The binder covers a surface of loops and helices on a DUF1273 domain-containing protein from Bacteroides, where arginines lie among aromatic side chains and a glycine-containing turn. It is a 79-residue, three-helix minibinder that meets this surface with helices 1 and 2. Every structure and binding outcome here comes from computation, not experiment.

Target sequence: MNNLHSKAIAFTGHRFIPFERQPKLKSLLRQSIANIYKQGYYTYYCGMAIGFDLLASEVIISMKEQSYPNLKLIAVVPYRNQSERFSQRDKQRYNNALSKADKVIVLSENYTPKCFLQRNDYMLDHTSCVFAYLSRIDRGGTYYTCKKAVDRRISVVNFFSEQHPQINNNHITK

Starting binder: MGDFFFFFLDLFFSYLKENFPSLSSEESRDQLRSYFYSELEDGYMEFLIKNPDASDEEIASILAGVYRRVIRILRRLLQ

The predicted pose of the binder on its target:
């Protein structure tokens, strides 16, 4: 059963997500992960950055512990001391996620100039779909990771709602 | 010190500690740290993608630019 990697998802997203957007993002992730679980998608690669990565890893862990036992989290750590400069809260989230990951891959012992890019390339090389949180479509590491995925014909699902972020801030029931 | 990314990250954290002890909550400080981390990483990765042969001086210049921009934004918010 070594075809699981062909049905694998990579997470990529912004390191900052406003608190007011996080509950809906978690809900959308849960719905999508549950839906494709029925289609045999179990394995999720996470780069373990702050923001979207930690949020998404926590969704995977929560769902695995509840009703989705076949879910697998593969942590892809760009360098060993990645969390050294995280806030204390994010260090706790990071350590908890690593302790519950099904596999932890450390790509480098030390920081290097290209370690973040190498981490992203590793994940794209092992996945057929990207779950993204991309609000800035013209710049930044998340944008370029998504662009690289599209260039490689890897499907990209963006969980940032383009259906009027301003409306979300002004009551979307309108 | 080939680690300009971490130099500016530490510099920003020191700036917050020195200049915003009166921020209303630790959560607000953590959000500012995450915001700066995001802006710094995005600028860094974008620059390296576009300039694979960039010198250390060019990298430092880009990261310094991000730092100055974020500091300017923070100062305006506190007027």
């Amino acid at each position: 059963m070594n075809n699981l990697h062909s049905k694998a998802i990579a997470f990529t997203g912004h390191r900052f997500i406003p608190f007011e957007r996080q509950p809906k993002l978690k809900s959308l992730l849960r719905q999508s992960i549950a839906n494709i679980y029925k289609q045999g998608y179990y394995t999720y690669y996470c780069g373990m950055a702050i923001g979207f990565d930690l949020l998404a890893s926590e969704v995977i862990i929560s769902m695995k512990e509840q009703s989705y036992p076949n879910l697998k989290l593969i942590a892809v750590v760009p360098y060993r001391n990645q969390s050294e400069r995280f806030s204390q809260r994010d260090k706790q989230r990071y350590n908890n996620a690593l302790s519950k990951a099904d596999k932890v891959i450390v790509l480098s012992e030390n920081y290097t100039p290209k370690c973040f890019l190498q981490r992203n390339d590793y994940m794209l090389d092992h996945t057929s779909c990207v779950f993204a949180y991309l609000s800035r479509i013209d710049r930044g590491g998340t944008y370029y990771t998504c662009k690289k995925a599209v260039d490689r014909r890897i499907s990209v699902v963006n969980f940032f709602s383009e259906q009027h972020p301003q409306i979300n801030n002004n009551h979307i029931t309108k | 010190m080939g680690d300009f990314f971490f130099f500016f990250l530490d510099l920003f954290f020191s700036y917050l500690k020195e200049n915003f002890p009166s921020l209303s909550s630790e959560e607000s400080r953590d959000q500012l740290r995450s915001y700066f981390y995001s802006e710094l990483e995005d600028g860094y990765m974008e620059f390296l993608i576009k300039n694979p042969d960039a010198s250390d001086e060019e990298i430092a210049s880009i990261l310094a630019g991000v730092y100055r921009r974020v500091i300017r934004i923070l100062r305006r918010l506190l007027q």

Each candidate makes substitutions in the reference, the best binder so far, and is compared with it.

Is I73->E an upgrade over the reference for binding?

Prediction: No, it's a sideways move. Binder position 73, on helix 3, makes no lasting contact with the target as either isoleucine or glutamate, which probably explains why the new charge matters little. The starting design remains the reference.

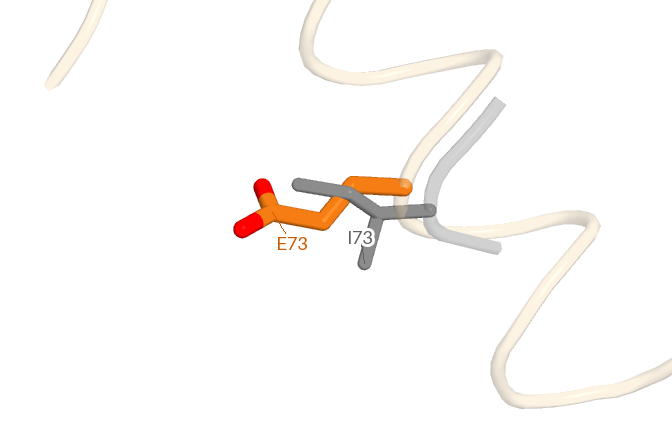
I73->E, with the old side chain gray and the new one orange; target residues, blue in close-ups, are too distant to appear here. Dashes in these pictures mark polar contacts in a single prediction; the discussion ignores those that don't recur across predictions.

Does F6->E + F13->E + E41->W + M45->H improve complementarity with the target?

Prediction: No, binding worsens greatly, and the candidate is dropped. In the reference, binder F6 lies against target Y79, R85 and Y111, while binder F13 grazes target R85. Binder E41 forms salt bridges with target R15 and R119, and binder M45 rests on target F116, L117 and G141. The candidate cannot be placed reliably, so its contacts are unknown, and no single substitution can be blamed.

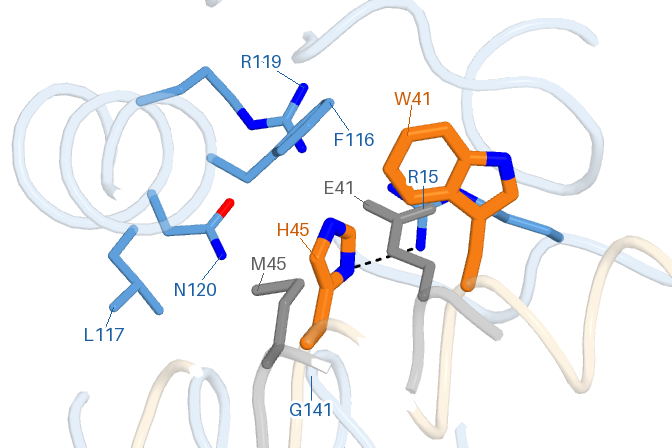
M45->H and E41->W with target R15, F116, L117, R119, N120 and G141.

Where does D3->E + F6->Y + D42->G + L48->A land relative to the reference?

Prediction: Far below it, with no dependable bound structure. In the reference, which stays, binder D42 pairs with target R136 and hydrogen-bonds to the backbone of target G141, while binder L48 covers target L117. Glycine and alanine remove most of that side-chain material, and glycine can loosen a helix, but these effects cannot be separated from the changes at positions 3 and 6.

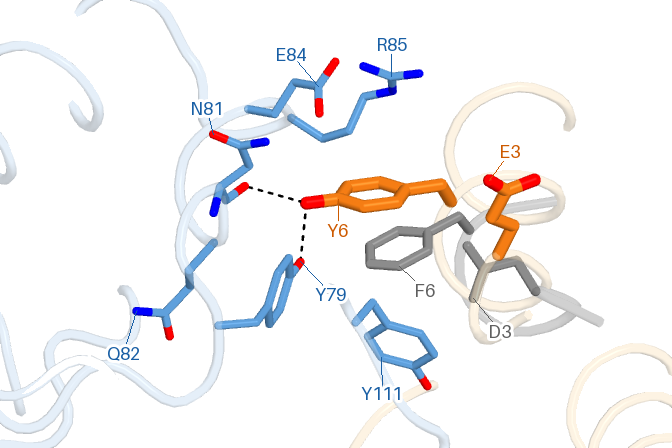
F6->Y and D3->E near target Y79, R85 and Y111.

What happens to binding with F6->L?

Prediction: It improves. On helix 1, leucine keeps the phenylalanine's contacts with target R85 and Y111 but gives up target Y79. Binder F5 now reaches target Y111 and binder E46 reaches target G140, although binder E39 loses its salt bridge to target R139. The smaller hydrophobic side chain may let its neighbours settle closer. L6 is carried forward.

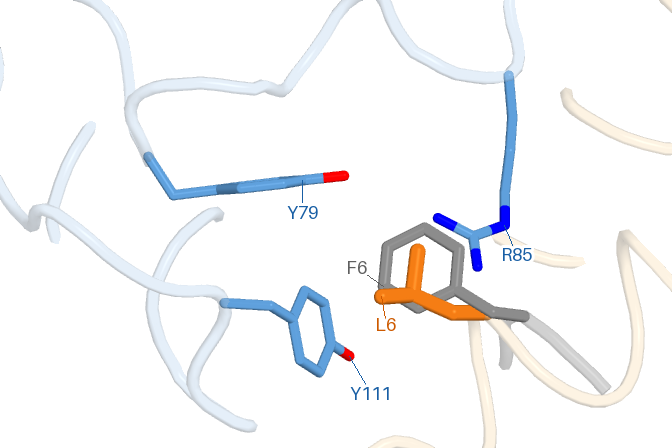
F6->L with target Y79, R85 and Y111.

Is L6->V an upgrade over the reference?

Prediction: No, it's a downgrade. Valine still touches target R85 but loses target Y111, and binder E46 slips off target G140. Shorter than leucine and less suited to helices, valine probably trims this position too far. L6 stays.

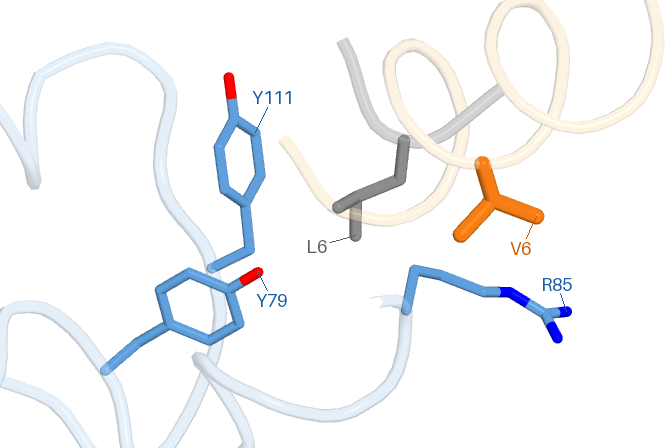
L6->V with target Y79, R85 and Y111.

Does D10->E improve the fit at the interface?

Prediction: No, binding worsens. Either acid at this helix 1 position lies against target R85 and forms a salt bridge with it. Elsewhere, binder E27 gains contact with target F19 and binder E46 loses target G140. These contacts do not clearly explain the decline. D10 is retained.

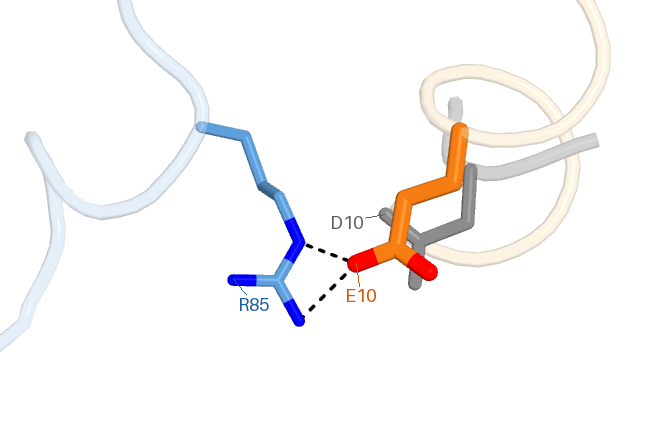
D10->E beside target R85.

Where does the S38->D candidate land relative to the reference?

Prediction: Far above it. Serine, midway along helix 2, touches only target R15. Aspartate nestles against target H14, R15 and F16, hydrogen-bonds to the backbone of that arginine, and forms a salt bridge with target R136. Binder D42 also gains a hydrogen bond to the target T142 backbone, and binder F13 settles against target R85. A carboxylate seems well matched to this mix of positive charge and hydrogen-bond donors. D38 joins L6 in the reference.

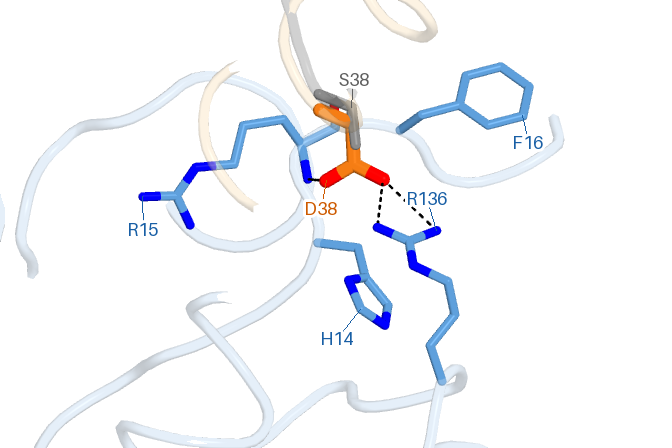
S38->D with target H14, R15, F16 and R136.

What happens to binding if we go with F5->D?

Prediction: It gets much weaker. Phenylalanine on helix 1 spans target Y111 and F116, whereas aspartate reaches only the tyrosine. Binder L6 also loses target Y111, and binder Y37 loses target F86. New hydrogen bonds elsewhere do not compensate, suggesting that a short, charged side chain is a poor partner for this aromatic patch. F5 stays.

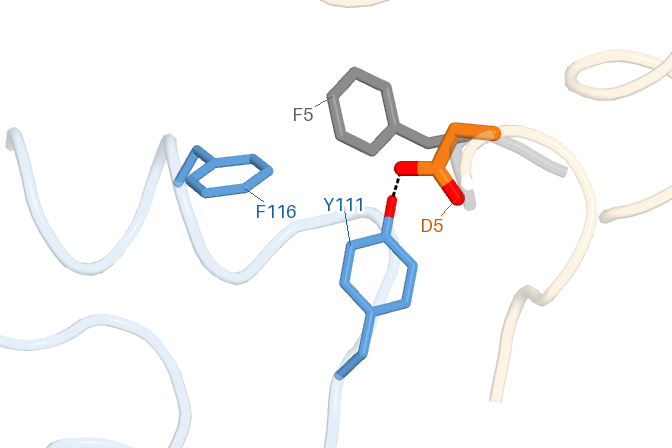
F5->D with target Y111 and F116.

Is E39->Q an upgrade for binding?

Prediction: No, it's a sideways move. In the current reference, this helix 2 glutamate forms salt bridges with target R136 and R139, while glutamine only brushes the former. Those bridges apparently add little, perhaps because water competes for the charges. The reference keeps E39.

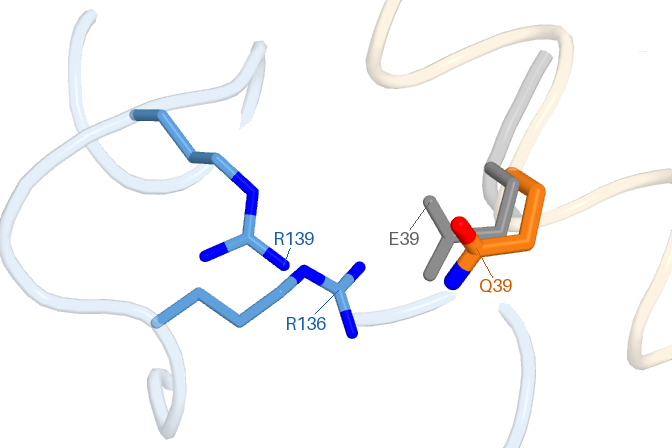
E39->Q with target R136 and R139.

Does E41->T + D42->E + M45->E + E58->Q improve complementarity with the target?

Prediction: Yes, binding improves. Binder T41 still touches target R15 but gives up the salt bridges to target R15 and R119. Binder E42 trades the aspartate's bridge to target R136 for one to target R15, keeps the hydrogen bonds to the backbone of target G141 and T142, and adds one to that threonine's side chain.

Binder E45 lies against target F116 and L117 as methionine does, while also pairing with target R15 and hydrogen-bonding to target N120. Binder position 58, on helix 3, stays out of contact. The acids of helix 2 may now be better arranged around target R15, but no substitution is tested alone. All four are carried forward.

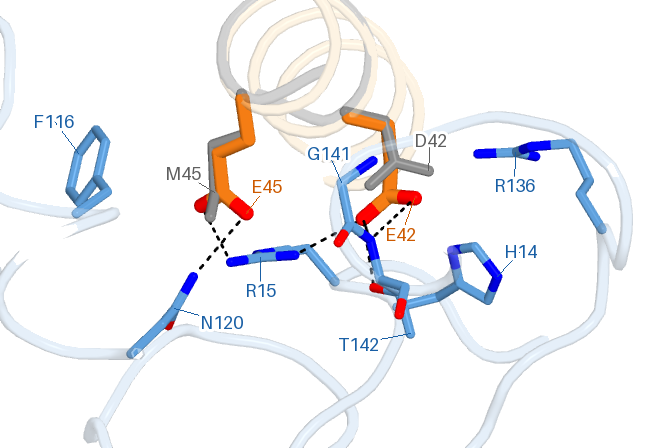
D42->E and M45->E with target H14, R15, F116, N120, R136, G141 and T142.

Where does R72->E land relative to the reference?

Prediction: On par. Neither side chain at this helix 3 position keeps contact with the target, so the charge reversal is probably too remote to matter. The reference is unchanged.

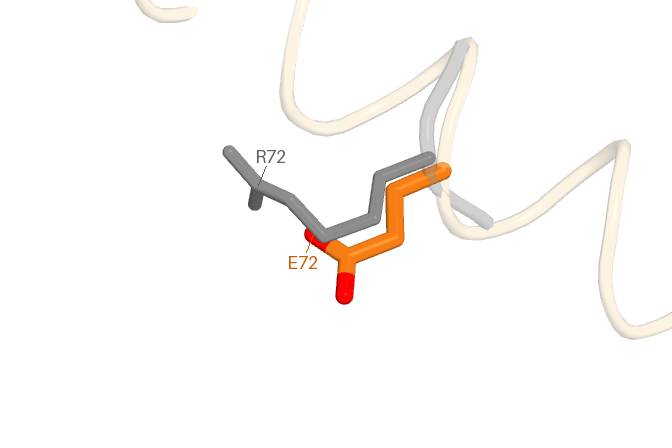
R72->E, with no target residue near enough to be drawn.

What happens to binding with F5->Y?

Prediction: Nothing really; it's roughly unchanged. Tyrosine spans target Y111 and F116 just as phenylalanine does, though some helix 2 contacts shift, including loss of the salt bridge from binder E42 to target R15. Set beside the aspartate result, this suggests that the ring is what counts at position 5. F5 is kept.

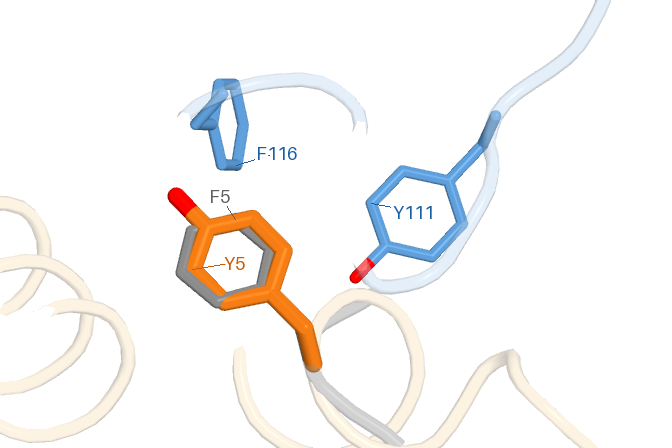
F5->Y with target Y111 and F116.

Is F13->N + Y37->G + T41->N + E42->K an upgrade over the reference?

Prediction: No, it's a severe downgrade, and no trustworthy placement emerges. Glycine removes the binder Y37 ring that rests on target R15, I50 and F86. Lysine puts a positive charge where binder E42 pairs with target R15. Either could hurt, as could the accompanying asparagines, and their shares are unknown. The reference stands.

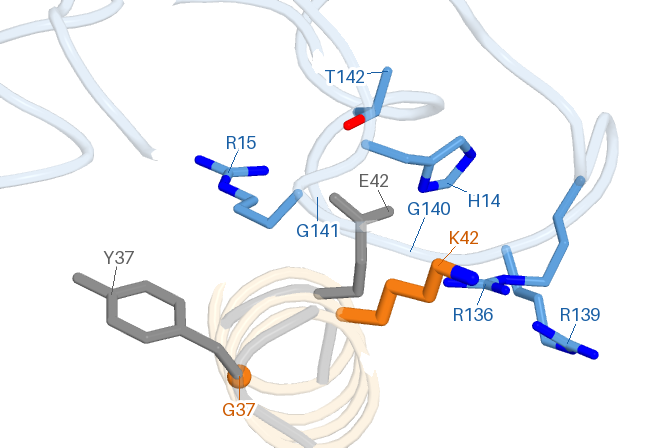
E42->K and Y37->G, laid onto the reference pose, near target H14, R15, R136 and R139 through T142.

Does G2->H + L9->E + E46->D + L48->Y improve the fit at the interface?

Prediction: No, binding worsens sharply. Binder H2 settles against target Y79 and Y111, and binder Y48 extends beyond target L117 to target P113 and K114. However, binder E9 only skims target R85, where leucine sits snugly, and binder D46 falls short of target Y144. Binder F5 also loses target Y111 and F116, and binder L6 loses that same tyrosine. Disturbed helix 1 packing may outweigh the gains, though the responsible substitution is unclear. None is kept.

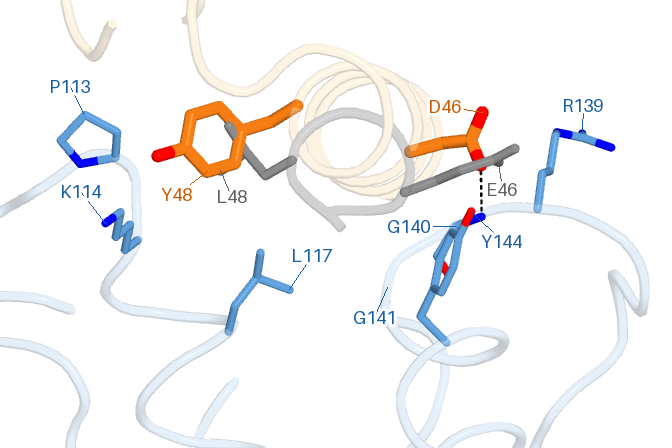
E46->D and L48->Y with target P113, K114, L117, R139, G140, G141 and Y144.

Where does the D38->W candidate land relative to the reference?

Prediction: Below it. Tryptophan touches target H14, R15, F16 and R136 and still hydrogen-bonds to the histidine. It lacks the aspartate's salt bridge to target R136 and hydrogen bond to the target R15 backbone, and binder E42 loses its own bridge to target R15. Bulk appears unable to replace a compact, well-placed charge. D38 stays.

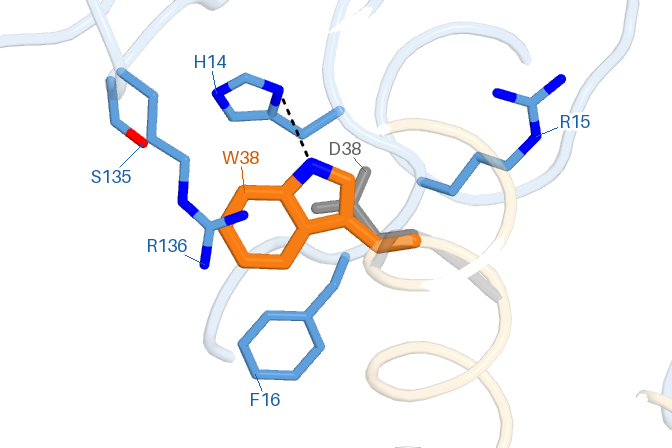
D38->W with target H14, R15, F16, S135 and R136.

What happens to binding if we go with L9->Y + D10->N + E42->R + I49->F?

Prediction: It gets far weaker, and the binder sits differently on the target. Binder positions 9 and 10 lose target R85, position 42 loses its network around target R15 and T142, and position 49 loses target L117 and Y144. None of the new side chains finds a stable partner. Repulsion between binder R42 and the target's arginines is plausible but not isolated. The candidate is dropped.

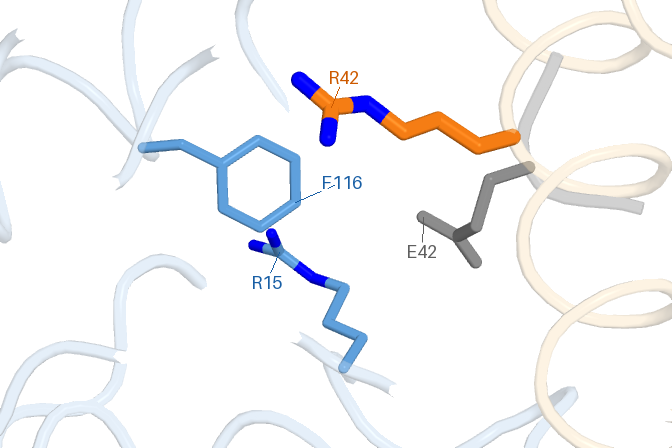
E42->R, with the reference binder laid onto the new pose, near target R15 and F116.

The best design overall carries F6->L + S38->D + E41->T + D42->E + M45->E + E58->Q. It is predicted to bind far better than the start, with a confidently modelled interface.

Final binder: MGDFFLFFLDLFFSYLKENFPSLSSEESRDQLRSYFYDELTEGYEEFLIKNPDASDEQIASILAGVYRRVIRILRRLLQ

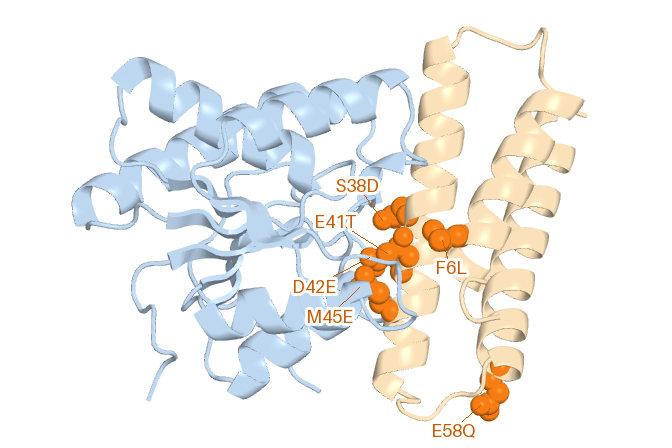
The whole final complex, with the target pale blue, the binder pale orange and side chains that differ from the start as orange spheres.

The predictions favor a binder whose helix 2 presents acids to target R15, R136 and the backbone around target G141 and T142. Aspartate at binder position 38 gives the clearest single gain. Glutamates at 42 and 45 with threonine at 41 are favored as part of a group. Placement seems to matter more than charge alone, since binder position 39 tolerates glutamine, while position 10 prefers aspartate to glutamate opposite target R85.

They also favor hydrophobic cover around those charges: an aromatic ring at binder position 5 for target Y111 and F116, and leucine over phenylalanine or valine at position 6. Binder L9, Y37, E46, L48 and I49 supply further modelled packing, though none is tested alone. The single substitutions on helix 3 make little difference.

The predictions argue against aspartate at binder position 5, tryptophan at 38, and combinations that strip away hydrophobic contacts or put glycine or a positive charge at 42.